The target is a mosquito (Culicinae) glycoside hydrolase family 19 catalytic domain-containing protein.

Target sequence: MLTRKQLNDALAACGYSEVSSSLGTIIVNQINDMTNNSNEIAMFLAQVIHESGGFVHREEWNKGAGQSYVPYYGRGFIQLTHDYNYRAASLAIFGDERLVDEPNMVFDDLELSMRVSIWFWETIVRPKGGPRNNNFGLTTDAINGALEKPGSELARRRYQLYTNIARVFGIQNLAKEY

Starting minibinder sequence: MKSVEELKEELRRLMREAAESRGSLTAAEREELAEAFAEALDELARLVPEPEVDGFFEAQGLRLGRSAYIRLFQ

All structures and binding effects described here were computed, not measured.

The first design, L62D/R63K, was predicted to impair binding. In the binder's loop, Leu62 had grazed the target's Trp61, while Arg63 lay against target His57 and Glu60 and hydrogen-bonded to the Glu59 backbone. The variant had no reliable pose, so neither replacement could be singled out, and the starting sequence remained the parent.

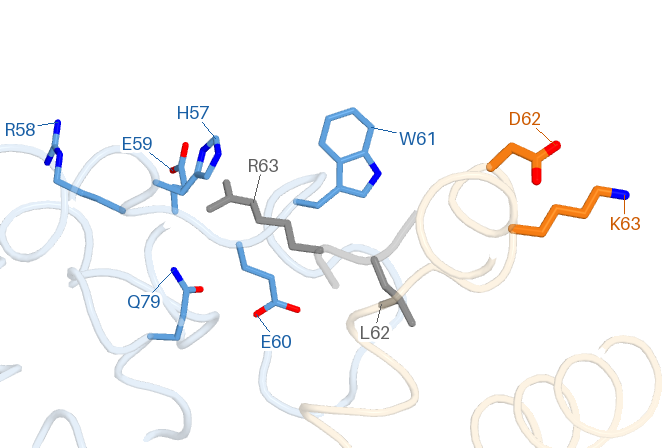
L62D/R63K overlaid on the parent's pose near target His57, Glu60 and Trp61, with old side chains gray, new ones orange and target residues blue. Throughout, dashed lines are the polar contacts of just the one model drawn; the text goes by what most predictions agree on, which may be fewer bonds.

I70M was predicted to impair binding. Ile70, in the binder's fourth helix, had rested on target Ala146 and Leu147. Methionine is also hydrophobic, but its longer, more flexible chain may have suited that spot less well; the variant could not be placed with confidence.

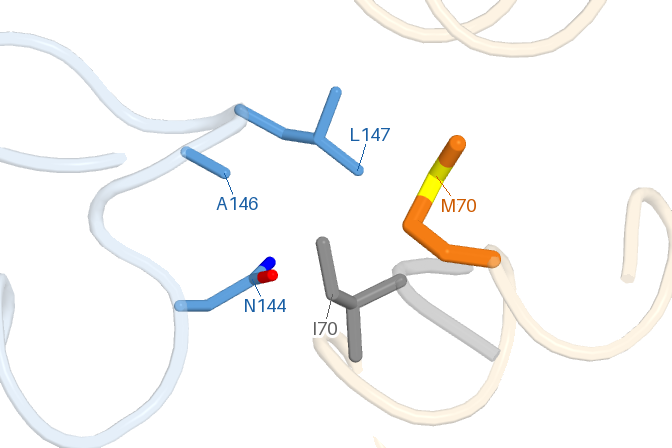
I70M beside target Asn144, Ala146 and Leu147.

With A38R, the prediction was for impaired binding. Ala38, in the binder's second helix, had sat against target Leu147. No dependable complex emerged, plausibly because a long, charged side chain did not fit where a methyl group had met a leucine.

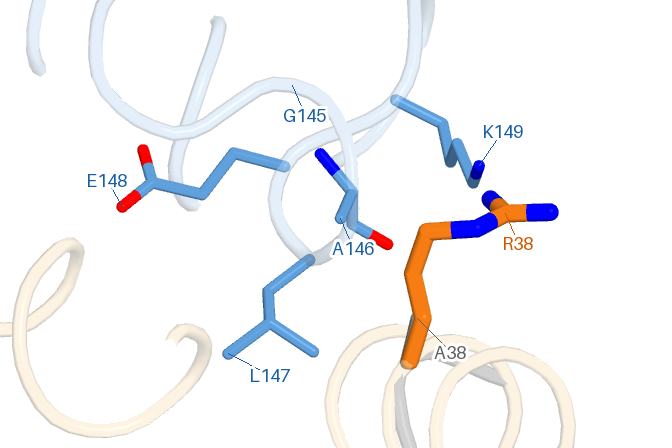
A38R overlaid on the parent's pose near target Ala146, Leu147 and Glu148.

The pair A38H/L41P was predicted to impair binding, and its pose was uncertain. The binder's Ala38 and Leu41 had covered target Leu147 and Leu154, respectively. Histidine added bulk and proline tends to disrupt the middle of a helix, so either could have been responsible.

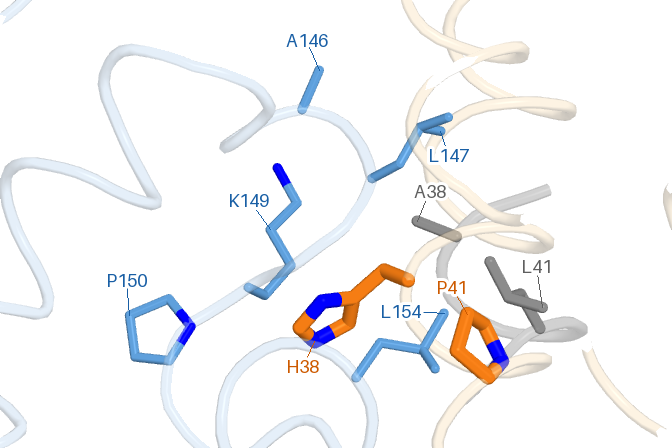
A38H/L41P overlaid on the parent's pose near target Leu147 and Leu154.

A38L/G65A impaired predicted binding and left no trustworthy pose. Leucine kept binder position 38 hydrophobic beside target Leu147, but enlarged it, as arginine and histidine had. Crowding was thus a possible cause, although alanine could also have restricted the loop at Gly65, which had lightly touched target Glu51.

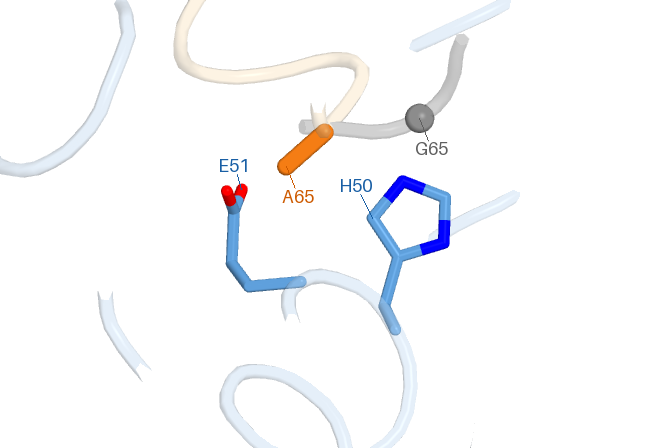
G65A overlaid on the parent's pose beside target His50 and Glu51.

Replacement E50I was predicted to impair binding. Glu50, in the binder's third helix, had lain against target Arg157. Isoleucine removed a negative charge next to that positive side chain, a likely cost, though the new pose was too uncertain to show it.

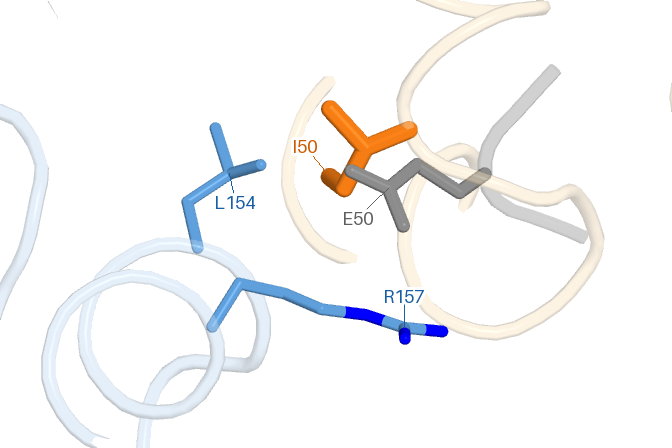
E50I beside target Leu154 and Arg157.

L64P was predicted to improve binding greatly. Leu64, in the binder's loop, had made no consistent target contact, and proline only brushed target Trp61. The changes lay elsewhere: binder Glu58 now met Trp61, binder Tyr69 and Ile70 engaged target Asn144, and binder Gly61 lost its backbone hydrogen bond to Trp61. Proline restricts the backbone, so it may have favored a loop shape that seated its neighbors better. This design became the parent.

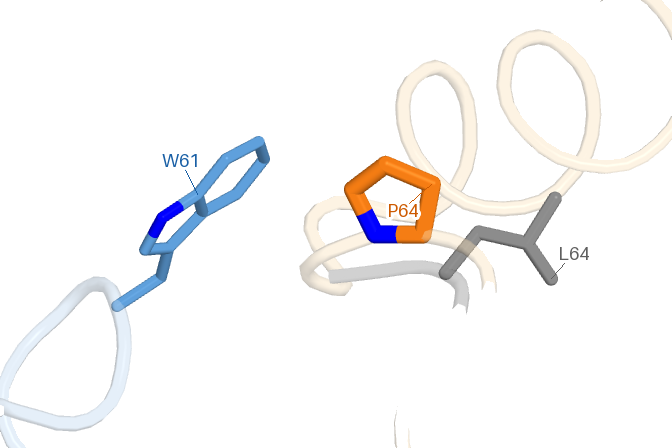
L64P next to target Trp61.

R63G/I70N was predicted to improve binding. Binder Arg63 had leaned on target His57 and Trp61, whereas glycine formed a backbone-to-backbone hydrogen bond with Trp61. At binder position 70, asparagine kept the contact with target Leu147 and turned packing against Asn144 into a hydrogen bond. Binder Pro64 settled onto target His57, Glu60 and Gln79, while binder Tyr69 lost hydrogen bonds to Asn144 and Glu148. Glycine's flexibility and asparagine's amide could each have helped, and both were carried into the new parent.

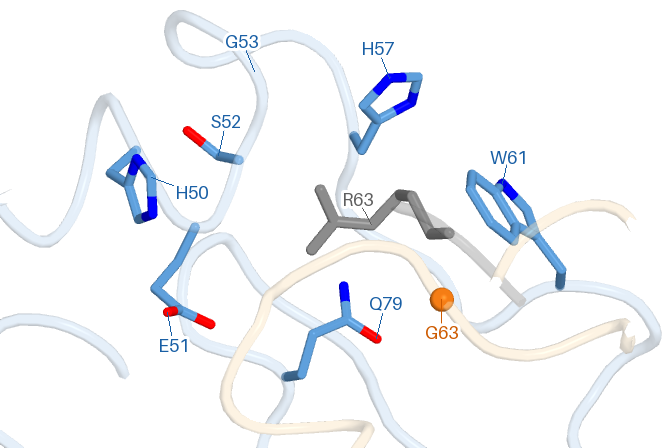
R63G among target His57, Trp61 and Gln79.

For R46V/S67N, the prediction was a severe impairment of binding, with no credible pose. Binder Arg46 had formed a salt bridge with target Glu153 and a hydrogen bond to the Gly151 backbone, and valine could supply neither. Binder Ser67 had hydrogen-bonded to target Glu51 through both backbone and side chain, an arrangement the larger asparagine may have upset. The two effects could not be separated.

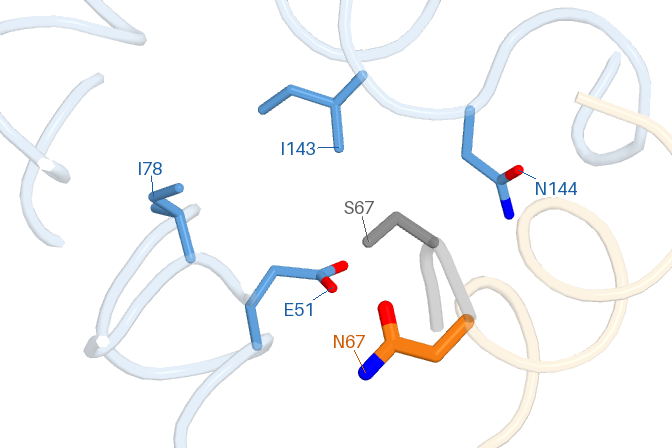
S67N overlaid on the parent's pose near target Glu51, Ile143 and Asn144.

A45R was predicted to impair binding sharply. Ala45, in the binder's second helix, had nestled against target Glu153 and Leu154, with its backbone hydrogen-bonded to Arg157. The variant could not be positioned reliably, suggesting that this close approach left little room for a larger, charged side chain.

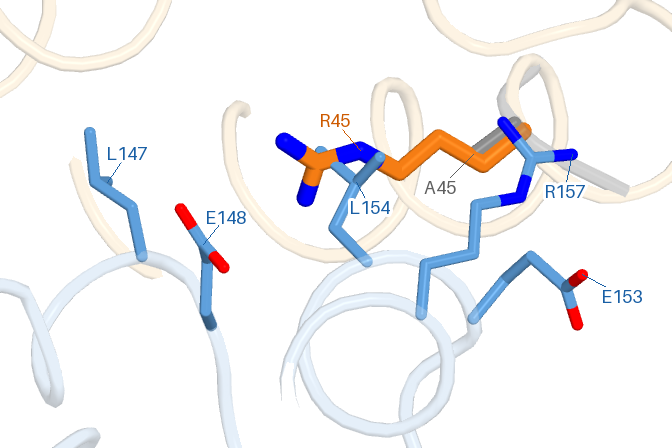
A45R overlaid on the parent's pose near target Glu153, Leu154 and Arg157.

G61V strongly impaired predicted binding. Binder Gly61 had only skimmed target Trp61 and Asn62, and valine packed against both. However, binder Gly63 lost its backbone bond to Trp61, and Pro64 left target Glu60 and Trp61, although binder Arg71 reached Glu60. The branched side chain apparently gained local contact at the expense of the loop's overall fit.

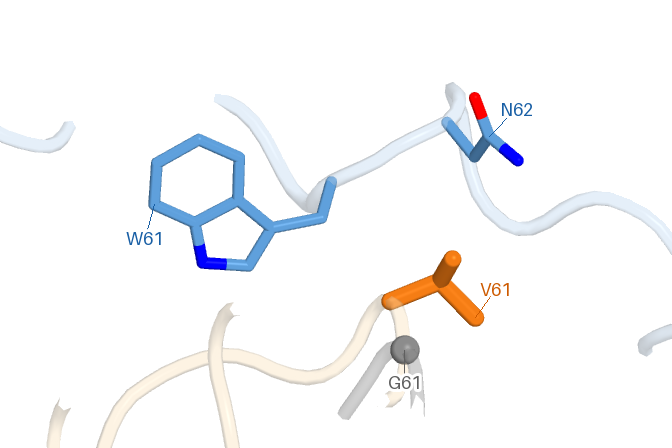
G61V beside target Trp61 and Asn62.

The design carrying R66F was predicted to impair binding. Arg66, at the start of the binder's fourth helix, had packed against target His50 and hydrogen-bonded to it. Phenylalanine lost that bond but kept the packing and the backbone bonds to target Glu51 and Asn144, and also reached Leu154. The rigid, bulky ring may have fitted poorly, but the contacts offered no clear explanation.

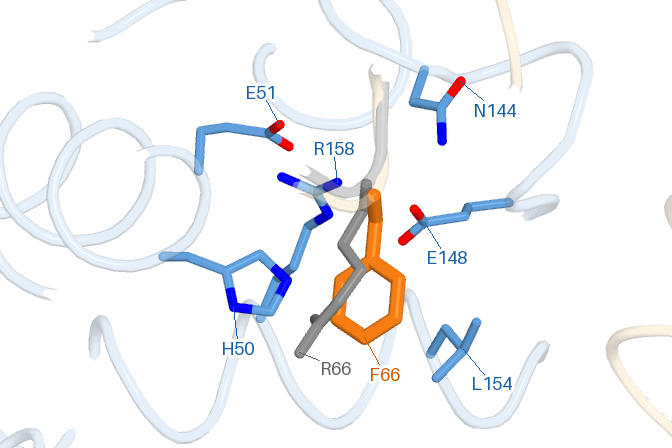
R66F near target His50, Glu51, Asn144 and Leu154.

Y69F/Q74A was predicted to impair binding substantially. Binder Tyr69 had scarcely touched target Leu147, whereas phenylalanine packed on it and on Ala146. Alanine, meanwhile, removed the hydrogen bond from binder Gln74 to target His82. The binder's loop also lost the Gly63 bond to target Trp61 and the Pro64 contacts with His57 and Glu60. Added hydrophobic packing evidently did not offset these losses, whichever replacement caused them.

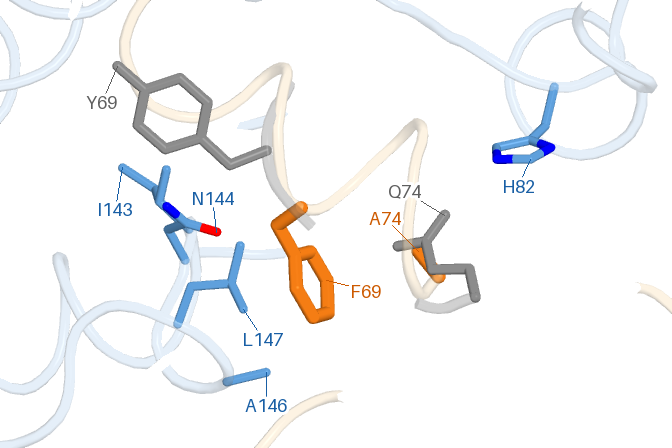
Y69F/Q74A with target His82, Ala146 and Leu147.

Together, D54Q/R66P were predicted to improve binding. Asp54, in the binder's third helix, had lacked a stable contact, and glutamine just reached target His50. Binder Pro66 kept the packing on His50 and the backbone bond to Asn144, but gave up arginine's bonds to His50 and Glu51. Elsewhere, binder Leu41 gained contact with target Leu147 and binder Glu50 formed a salt bridge with Arg157, while binder Pro64 and Phe73 left Glu60 and Leu147, respectively. Proline often suits the start of a helix and may have steadied this one, but its share was not isolated. Both replacements entered the parent.

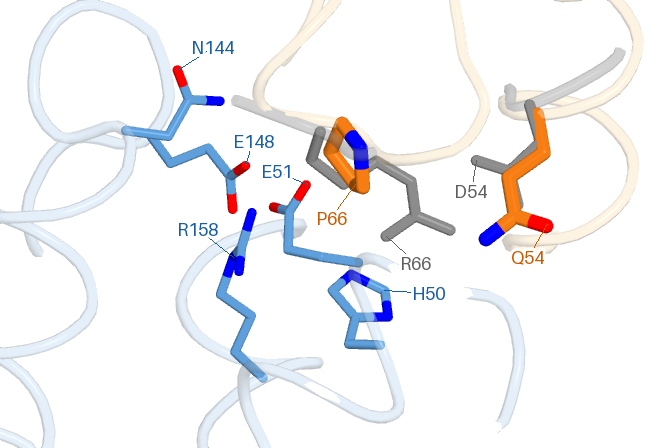
D54Q/R66P near target His50, Glu51 and Asn144.

A large impairment of binding was predicted for F37Y/G61V, which had no convincing pose. Tyrosine added a polar hydroxyl where binder Phe37 had rested on target Leu147. Valine at binder position 61, beside target Trp61 and Asn62, had already been unfavorable alone, so the tyrosine's own effect remained unknown.

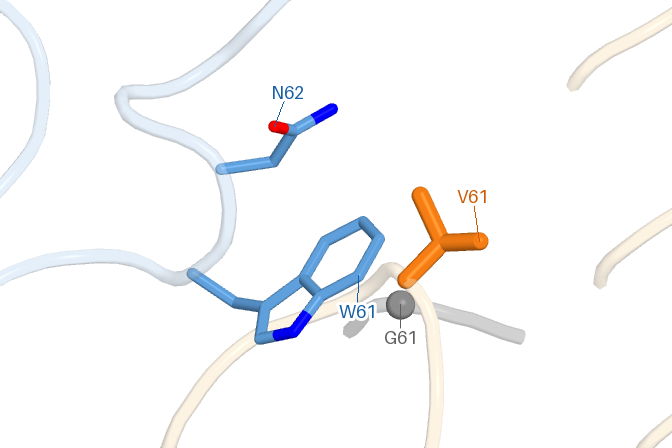
G61V beside target Trp61 and Asn62.

A45D/Q74V was predicted to impair binding markedly. Binder Asp45 made a salt bridge with target Arg157, but lost alanine's backbone bond to it and the packing on Leu154, and put a negative charge against Glu153. Binder Val74 could not reproduce glutamine's hydrogen bond to target His82. Backbone bonds also disappeared from binder Val48 to Arg157, and from Gly65 and Ser67 to target Glu51. One new salt bridge seemed unable to make up for so much.

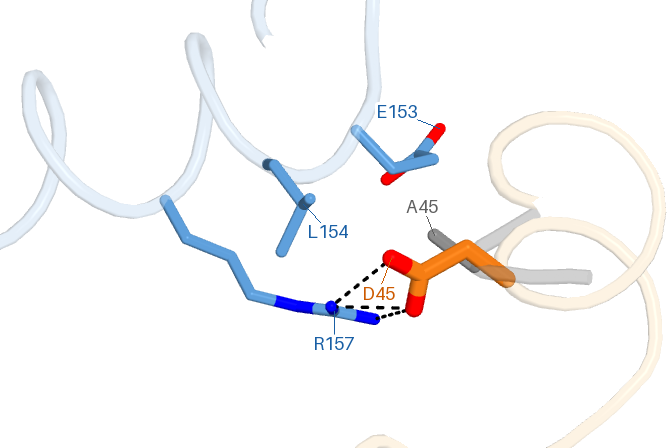
A45D among target Glu153, Leu154 and Arg157.

R46Q/E50V was predicted to impair binding greatly. Binder Gln46 still touched target Glu153, but lacked arginine's salt bridge to it and its bond to the Gly151 backbone. Binder Val50 packed on target Leu154 and Arg157, without glutamate's salt bridge or its contact with His50. The backbone bonds from binder Ala45 and Val48 to Arg157 also vanished. Losing both charge pairs probably loosened this region, though neither replacement was tested alone.

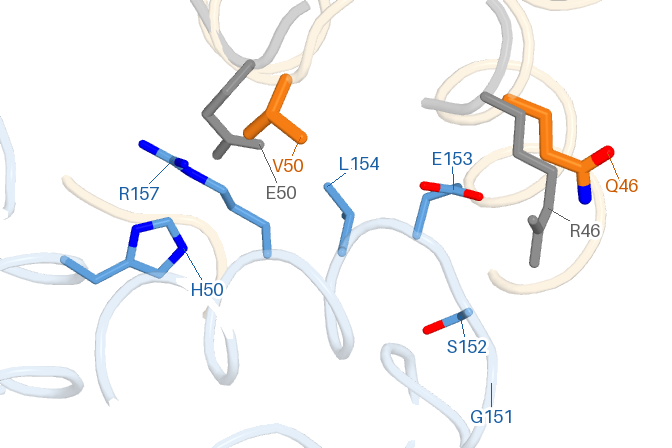
R46Q/E50V near target Gly151, Glu153, Leu154 and Arg157.

The best design overall carried D54Q/R63G/L64P/R66P/I70N. It had a confidently modelled interface and was predicted to bind far better than the starting sequence.

Final sequence: MKSVEELKEELRRLMREAAESRGSLTAAEREELAEAFAEALDELARLVPEPEVQGFFEAQGLGPGPSAYNRLFQ

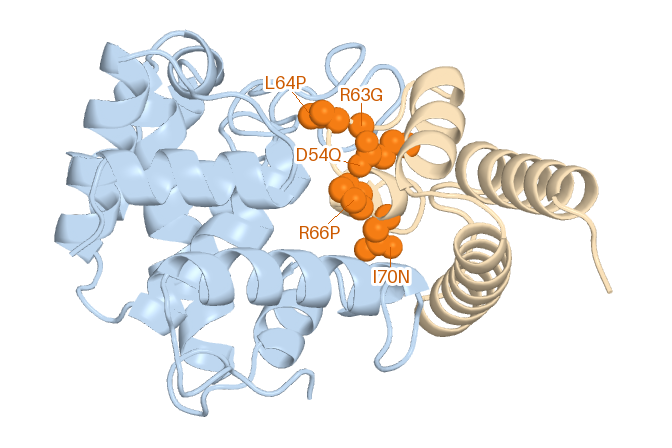
The final complex, with the target pale blue, the binder pale orange and side chains that differ from the start as orange spheres.

Against this target, the predictions favored a close-fitting helical face over target Leu147 and Leu154, with hydrophobic Phe37 and Leu41 and small Ala38 and Ala45 on the binder. Complementary charges flanked it: binder Arg46 with target Glu153, and binder Glu50 with target Arg157. Near target Trp61, His50 and Glu51, they favored a binder loop and helix start with glycines at 61, 63 and 65 and prolines at 64 and 66, of which Pro64 had the clearest individual support. The interface was completed by binder Ser67, Arg71 and Gln74, hydrogen-bonding to target Glu51, Thr81 and His82, respectively, and by compact Asn70 against target Leu147.

The predictions disfavored enlarging binder positions 38, 45 or 61, placing methionine at 70 or phenylalanine at 66, and removing the charge at 50. Designs that replaced Arg46 or Gln74 also fared poorly, though always with a second replacement present. Extra packing or a new salt bridge tended not to pay when backbone hydrogen bonds were lost in exchange.